Editing a nanobody against an archaeal DUF424 family protein

The target is a DUF424 family protein from Candidatus Bathyarchaeota archaeon.

Target sequence: MSKDFYMKEHAVGSTKIIGACDRELLGKTIRDETGLEVNVVERFYGGRLVDEEELLRSISDASSVNLIGNRVVKTVIEKGFGRMDNAKKIGGVMFMMIIRI

Starting nanobody, numbered sequentially rather than by an antibody scheme: QVQLVESGGGLVQAGDSLRLSCAASGRTDPLDADGWFRQALGKEREFVAVIADFLGIRYYTDSVKGRFTISRDNAKNTVYLQMNSLKPEDTAVYYCARRRNGLDMPWRPAEKYDYWGQGTQVTVSS

Here is the predicted structure of the unmutated complex.
């Protein structure tokens, strides 16, 4: 029942796009050794705090799901919405994208 | 369909600045990323920079860090490359490119980009 994730839904035409991240990552910058930088920006990821159950309900009908964080990616994989071989790692943090179109 | 048109190239002296523009026509998807590549005579096209502001992505190749800044004006559907402290080795044709899904790593390979501009020449004399 912990609200461990930030999640924001975006409507683009008839498609639903979700940005979600581990609670602690919002607003942070993730860097790797090559100088690659990803900012976990509020405008894409910073919606409401959600628990696992609400996260999974919301992603079940989304056209695109974009995840940043080791906990959110692990949750989505364990519940059957994604696969580990689709995840990428930057600076020790997992990123995952799921496209259903 | 998306069309990309570069402008702002020219002949300058080492140490000068130039600002390149990439005007896009057509629909912009919030997940898209825009990039700059360059190709010097006799060399392969190389990655310069990429931006996806909505996704929090900004990344530069090492040789331009601190000198080049990529930015985007969403109202004008235009991406810029501000090039400061130009060096002769920056001489190249610069290409604007757009890719779907800016989180779909990696960002450097040119084959990940779906739309390309025609190129604009930048020449930096010593």
């Amino acid at each position: 029942m912990s609200k461990d994730f930030y999640m924001k839904e975006h409507a683009v035409g008839s498609t639903k796009i979700i940005g979600a991240c581990d609670r602690e990552l919002l607003g942070k910058t993730i860097r790797d050794e090559t100088g690659l930088e990803v900012n976990v920006v509020e405008r894409f990821y910073g919606g409401r705090l959600v628990d696992e159950e609400e996260l999974l309900r919301s992603i079940s009908d989304a056209s695109s799901v974009n995840l940043i964080g080791n906990r959110v990616v692990k949750t989505v994989i364990e519940k059957g919405f994604g696969r580990m071989d689709n995840a990428k790692k930057i600076g020790g943090v997992m990123f995952m994208m799921i496209i259903r179109i | 369909q998306v069309q990309l048109v570069e402008s702002g190239g020219g002949l300058v002296q080492a140490g000068d600045s130039l600002r390149l523009s990439c005007a896009a026509s057509g629909r912009t998807d919030p997940l898209d990323a825009d990039g700059w590549f360059r190709q010097a005579l006799g060399k392969e096209r190389e990655f310069v920079a990429v931006i996806a502001d909505f996704l929090g992505i900004r990344y530069y190749t090492d040789s331009v860090k601190g000198r080049f800044t990529i930015s985007r004006d969403n109202a004008k559907n235009t991406v810029y490359l501000q090039m400061n402290s130009l060096k002769p080795e920056d001489t190249a044709v610069y290409y604007c490119a757009r890719r779907r899904n800016g989180l779909d790593m990696p960002w450097r390979p040119a084959e990940k980009y779906d739309y390309w501009g025609q190129g604009t020449q930048v020449t930096v004399s010593s």

Every binding outcome here comes from scoring the interface of a predicted structure, so neither structures nor outcomes are measured.

What does G56T do in the binder's CDR2, where glycine shares a backbone hydrogen bond with target N39? Predicted binding is greatly reduced, and the starting design remains the reference. The mutant cannot be placed reliably on the target, perhaps because a branched side chain crowds the close approach of the two backbones.

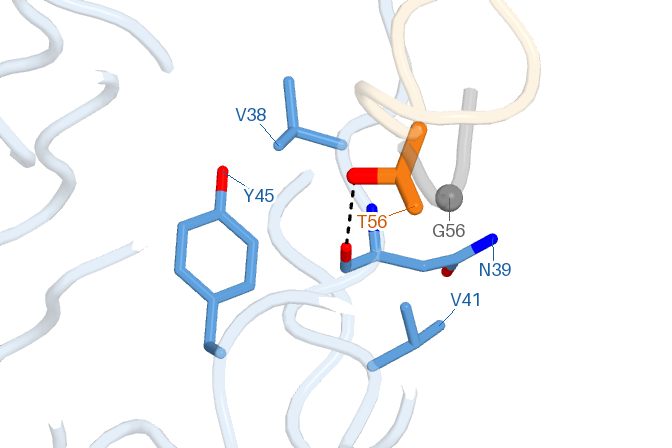
G56T beside target V38, N39, V41 and Y45, with the old side chain gray, the new one orange and target residues blue. Throughout, dashed lines are the polar contacts of just the one model drawn; a bond that most other predictions lack is treated as absent in the text.

How about Y59G, which removes a CDR2 ring resting on target G35 and L36? The predicted effect is positive, and this mutant becomes the reference. Glycine only grazes target G35, L36 and E37, but binder I57 now packs against target V38. Removing the ring may let this stretch of CDR2 settle differently.

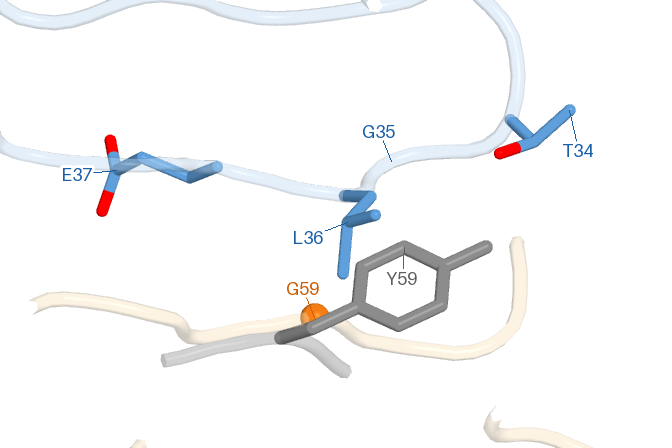
Y59G with target T34, G35, L36 and E37.

What follows from P30L+D104N+W107P, when P30 in CDR1 lies against target V12, and D104 and W107 in CDR3 meet target M97 and L36, respectively? Predicted binding is reduced, so the edits are dropped. Binder L30 and P107 have no lasting contacts, and N104 only brushes target M97 and I99. Binder L103 loses target N66, while binder M105 trades target I90 for F95. Thinner packing is a plausible cause, though no single edit can be blamed.

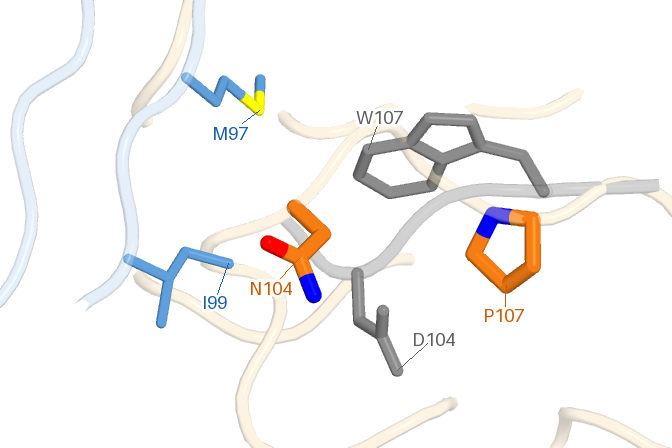
D104N and W107P near target M97 and I99, with the old binder laid onto the new pose.

What if all three loops change through L31P+G56R+N101R? In the reference, L31 of CDR1 packs against target I17 and F44, G56 bonds to target N39, and N101 of CDR3 grazes target I99. The predicted effect is strongly negative, and the reference stands. No dependable binding arrangement emerges. The loss of G56 may be enough to explain this, although proline could also distort CDR1.

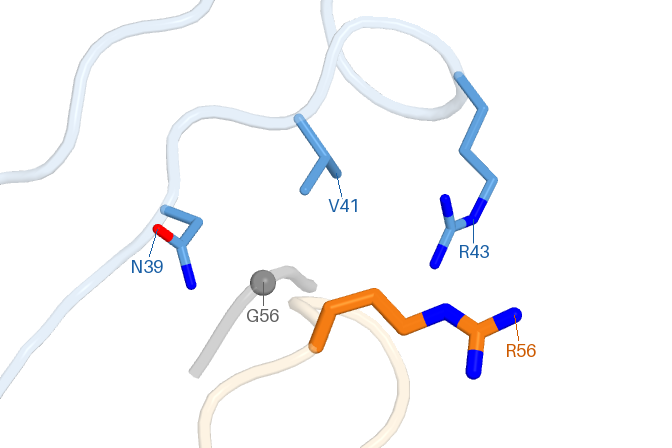
G56R with target N39, V41 and R43.

What comes of W107F, which shrinks the CDR3 aromatic lying on target L36? Predicted binding is improved, and the reference now carries Y59G+W107F. Phenylalanine touches target L36 only lightly, but binder M105 now packs there. Binder L103 also gains a backbone hydrogen bond to target N66 and contact with target I68. The smaller ring seems to give its neighbors room to fit.

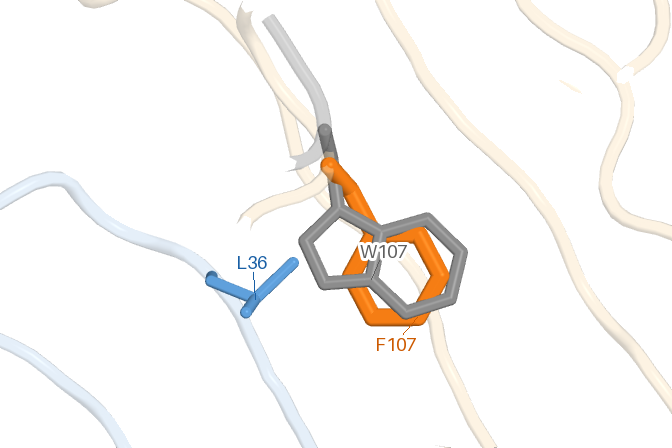
W107F beside target L36.

How does D29S+G59Y+R99L fare? Binder D29 in CDR1 and R99 in CDR3 have no regular target partners, while G59 skims target G35 and L36. Predicted binding is sharply reduced, and none of the edits is kept. The modelled complex is too uncertain for contacts to explain why. Removing two charges might disturb the loops, but that cannot be separated from the tyrosine's return.

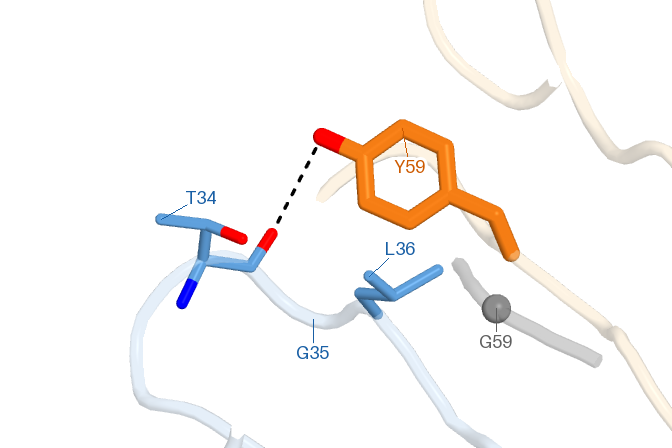
G59Y with target T34, G35 and L36.

What happens with L55F, at a CDR2 leucine that leans on target F44? The predicted effect is large and negative, leaving the reference as it is. The new ring still meets target F44, but binder L31 loses that contact, and binder L103 loses its bond to target N66 and its packing against target I68. In this setting, the extra bulk appears to displace the other loops.

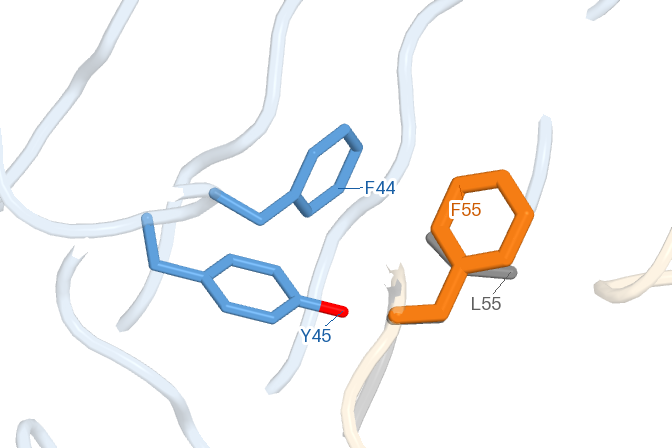
L55F beside target F44 and Y45.

And L31M+G102R+D104N? Binder L31 spans target I17 and F44; in CDR3, G102 grazes target N66 and M97, and D104 rests on target M97. Predicted binding is greatly reduced, and the mutant is set aside. Methionine keeps only target I17, arginine brushes target M97, and asparagine hydrogen bonds to target N86. Binder L103 gains target M97 but loses the N66 bond and I68 contact, while binder M105 leaves target L36. The new contacts apparently cannot offset the rearrangement of CDR3.

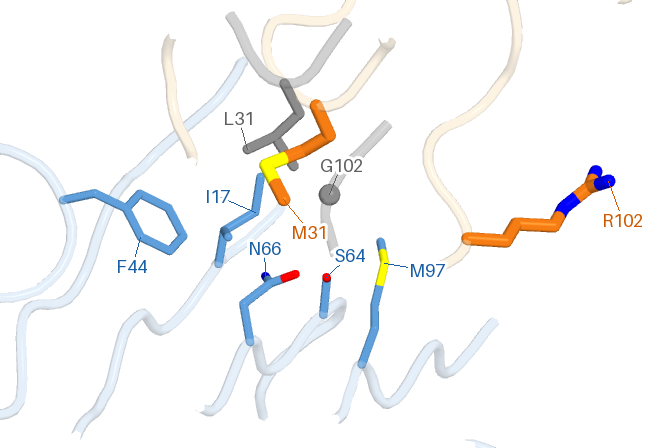
L31M and G102R with target I17, F44, S64, N66 and M97.

What does A52K bring to a CDR2 position with no consistent target contact? The predicted effect is negative, so the reference keeps alanine. Lysine just reaches target M97. Binder L103 gives up target N66 for I99, and binder L31 loses target F44, suggesting that the long side chain unsettles its neighbors while adding little itself.

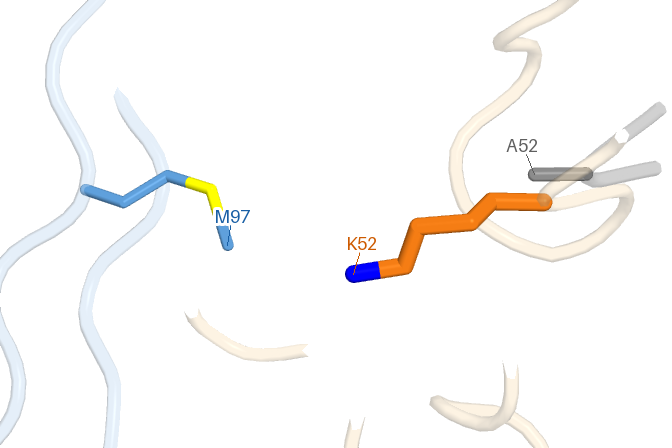
A52K beside target M97.

What is the result of R58E+G102F+L103V? R58 in CDR2 pairs its backbone with that of target E37. In CDR3, G102 skims target N66 and M97, while L103 bonds to target N66 and nestles against it and target L67, I68 and F95. Predicted binding is much reduced, and the reference holds. No trustworthy placement is found. Glutamate may repel target E37, and the CDR3 edits may spoil a close fit, but their shares are unknown.

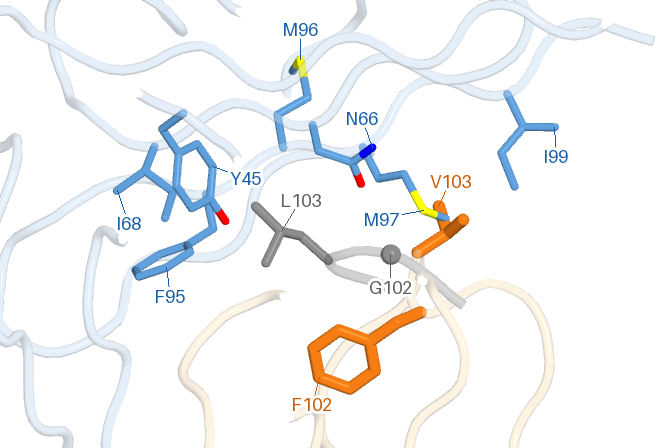
L103V and G102F laid onto the earlier pose, near target N66, I68, F95 and M97.

What happens when A52K+L55F+G59Y are made together in CDR2? Binder A52 has no stable partner, L55 lies on target F44, and G59 grazes target G35 and L36. Predicted binding is improved, making this mutant, which retains W107F, the reference.

The binder shifts on the target. Its F55 packs against target F44 and N66, its Y59 covers target G35 and L36, and its K52 brushes target M97. Binder L31 and F54 gain target V12, and binder R58 packs against target E37. Lost are the contacts of binder L31 with target F44 and binder I57 with target V38, along with the bond from binder L103 to target N66. Since A52K and L55F each reduce predicted binding alone, the combination probably works by supporting a different pose.

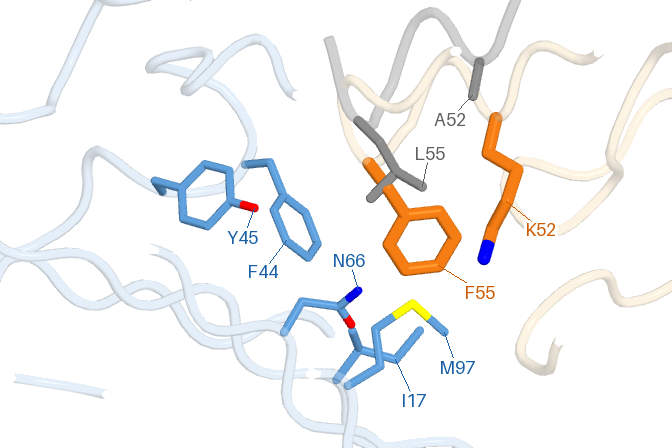
L55F and A52K with target I17, F44, Y45, N66 and M97.

What about F54K, at a CDR2 ring lodged among target H10, V12 and F44? The predicted effect is strongly negative, and phenylalanine stays. The mutant has no well-defined position on the target. A flexible, charged side chain is probably a poor match for this largely nonpolar patch.

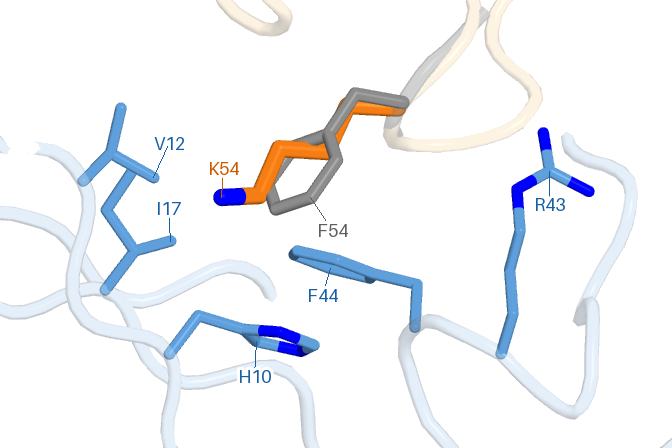
F54K laid onto the earlier pose, with target H10, V12, I17, R43 and F44.

How does the design respond to K52S+N101S+L103Y? Binder K52 grazes target M97, N101 makes no sustained contact, and L103 lightly touches target T15, I17, S64, M97, I99 and I101. Predicted binding is greatly reduced, so the reference is retained. No reliable complex is modelled, and such faint contacts explain little. The shifted pose may need the lysine, or tyrosine may be too bulky in CDR3.

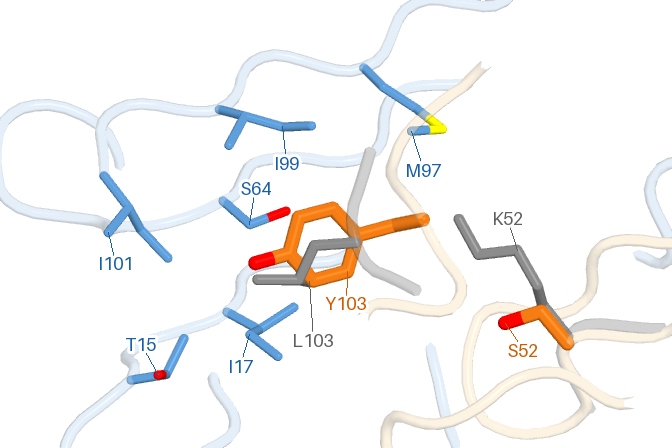
L103Y and K52S laid onto the earlier pose, near target T15, I17, S64, M97, I99 and I101.

What does F54V do, putting a small nonpolar residue where the ring meets target H10, V12 and F44? Predicted binding is sharply reduced, and the edit is discarded. The binder's placement again becomes uncertain. Taken with F54K, this suggests that the site needs the reach and flat face of a ring as well as hydrophobicity.

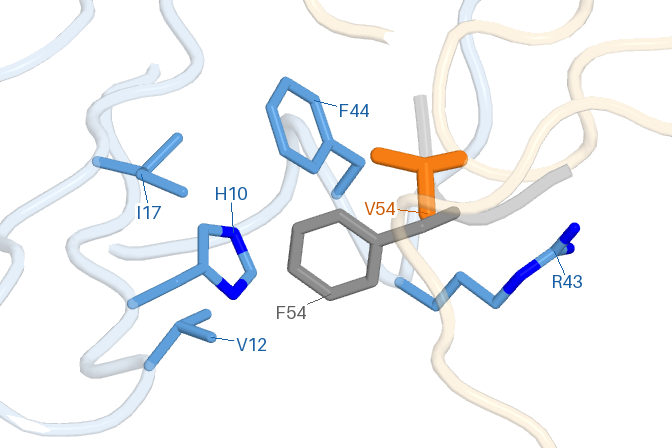
F54V with target H10, V12, I17, R43 and F44.

Where does F54L+G56A+Y59H lead? These CDR2 edits replace the ring on target H10, V12 and F44, the glycine bonded to target N39, and the tyrosine on target G35 and L36. The predicted effect is heavily negative, and the reference stays. Leucine holds only target F44. Alanine preserves the backbone bond and packs against target N39 and V41, while histidine keeps the tyrosine's partners and bonds to the backbone of target T34. Binder R58 stops packing against target E37. Lost coverage at binder position 54 is a likely contributor, though it is not isolated here.

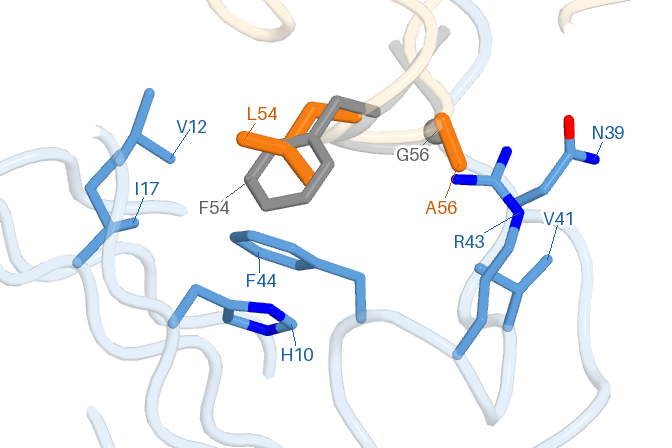
F54L and G56A with target H10, V12, N39, V41 and F44.

What of L31M+Y59F+L103A, with one edit in each loop? Binder L31 sits on target V12 and I17, Y59 sits on target G35 and L36, and L103 skims the surface around target M97 and I99. Predicted binding is much reduced, and nothing is carried forward. The prediction settles on no convincing arrangement, so the cause is unclear. L31M appears in an earlier mutant with a negative predicted effect, but never alone.

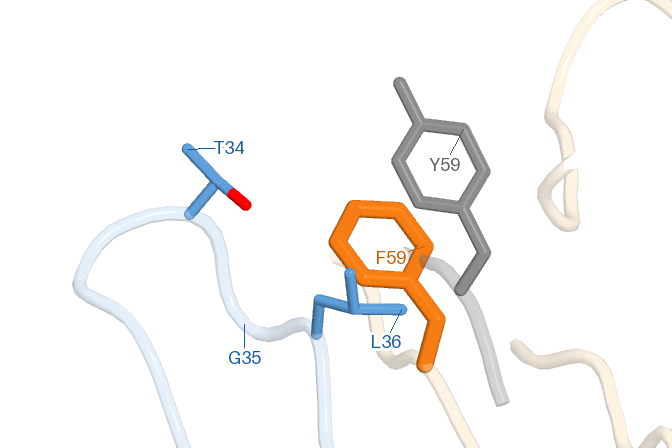
Y59F with target T34, G35 and L36.

How does D29S+K52A+D53E turn out? Binder D29 and K52 brush target V12 and M97, respectively, while D53 in CDR2 holds target R43 by a backbone hydrogen bond and a salt bridge. The predicted effect is strongly negative, leaving the reference in place. Glutamate keeps the hydrogen bond without the salt bridge, and the other two positions lose touch. Binder R58 loses its packing and salt bridge with target E37, and binder L31 leaves target V12. Binder L103 and F107 gain target M97 and L36, respectively, which seems too little to replace the charge pairs.

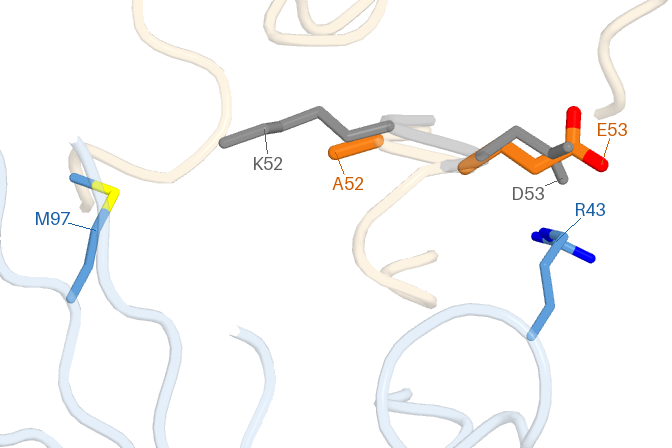
D53E and K52A with target R43 and M97.

What does R58D change, where the CDR2 arginine meets target E37 through a backbone hydrogen bond, packing and a salt bridge? Predicted binding is greatly reduced, and arginine is kept. The mutant finds no secure placement, most likely because a long positive partner for target E37 has become a short, repelling one.

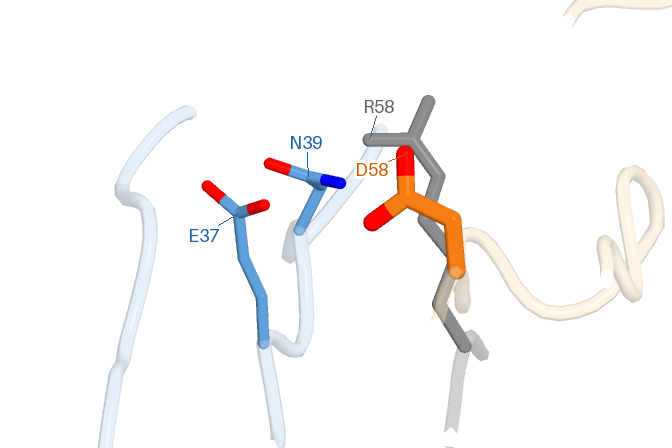
R58D with target E37 and N39.

Which design comes out best? It is the one carrying A52K+L55F+W107F, with Y59 restored, and its predicted binding is greatly improved over the start, with a confidently modelled interface.

Final sequence: QVQLVESGGGLVQAGDSLRLSCAASGRTDPLDADGWFRQALGKEREFVAVIKDFFGIRYYTDSVKGRFTISRDNAKNTVYLQMNSLKPEDTAVYYCARRRNGLDMPFRPAEKYDYWGQGTQVTVSS

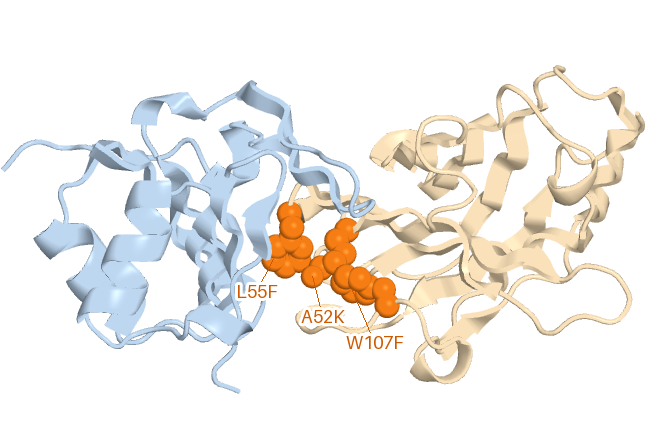
The whole final complex, with the target pale blue, the binder pale orange and side chains that differ from the start as orange spheres.

What does this target want from a binder? The predictions favor an interface carried by CDR2. Binder G56, R58 and the nearby framework residue Y60 pair their backbones with target N39, E37 and G35, respectively, and framework K65 bonds to the backbone of target E33. Matching charges accompany this pairing: aspartate at binder position 53 for target R43, and arginine at 58 for target E37.

For packing, the predictions favor phenylalanine at binder position 54 against target H10, V12 and F44, with leucine at 31 against target V12 and I17. At binder position 107, phenylalanine is preferred to tryptophan. Binder K52, F55 and Y59 are favored as a set, so their value depends on context.

The predictions argue against a small or charged residue at binder position 54, a bulky or branched replacement for G56, and an acid at 58. They also suggest care with binder L31, D53 and L103, although those change only alongside other edits.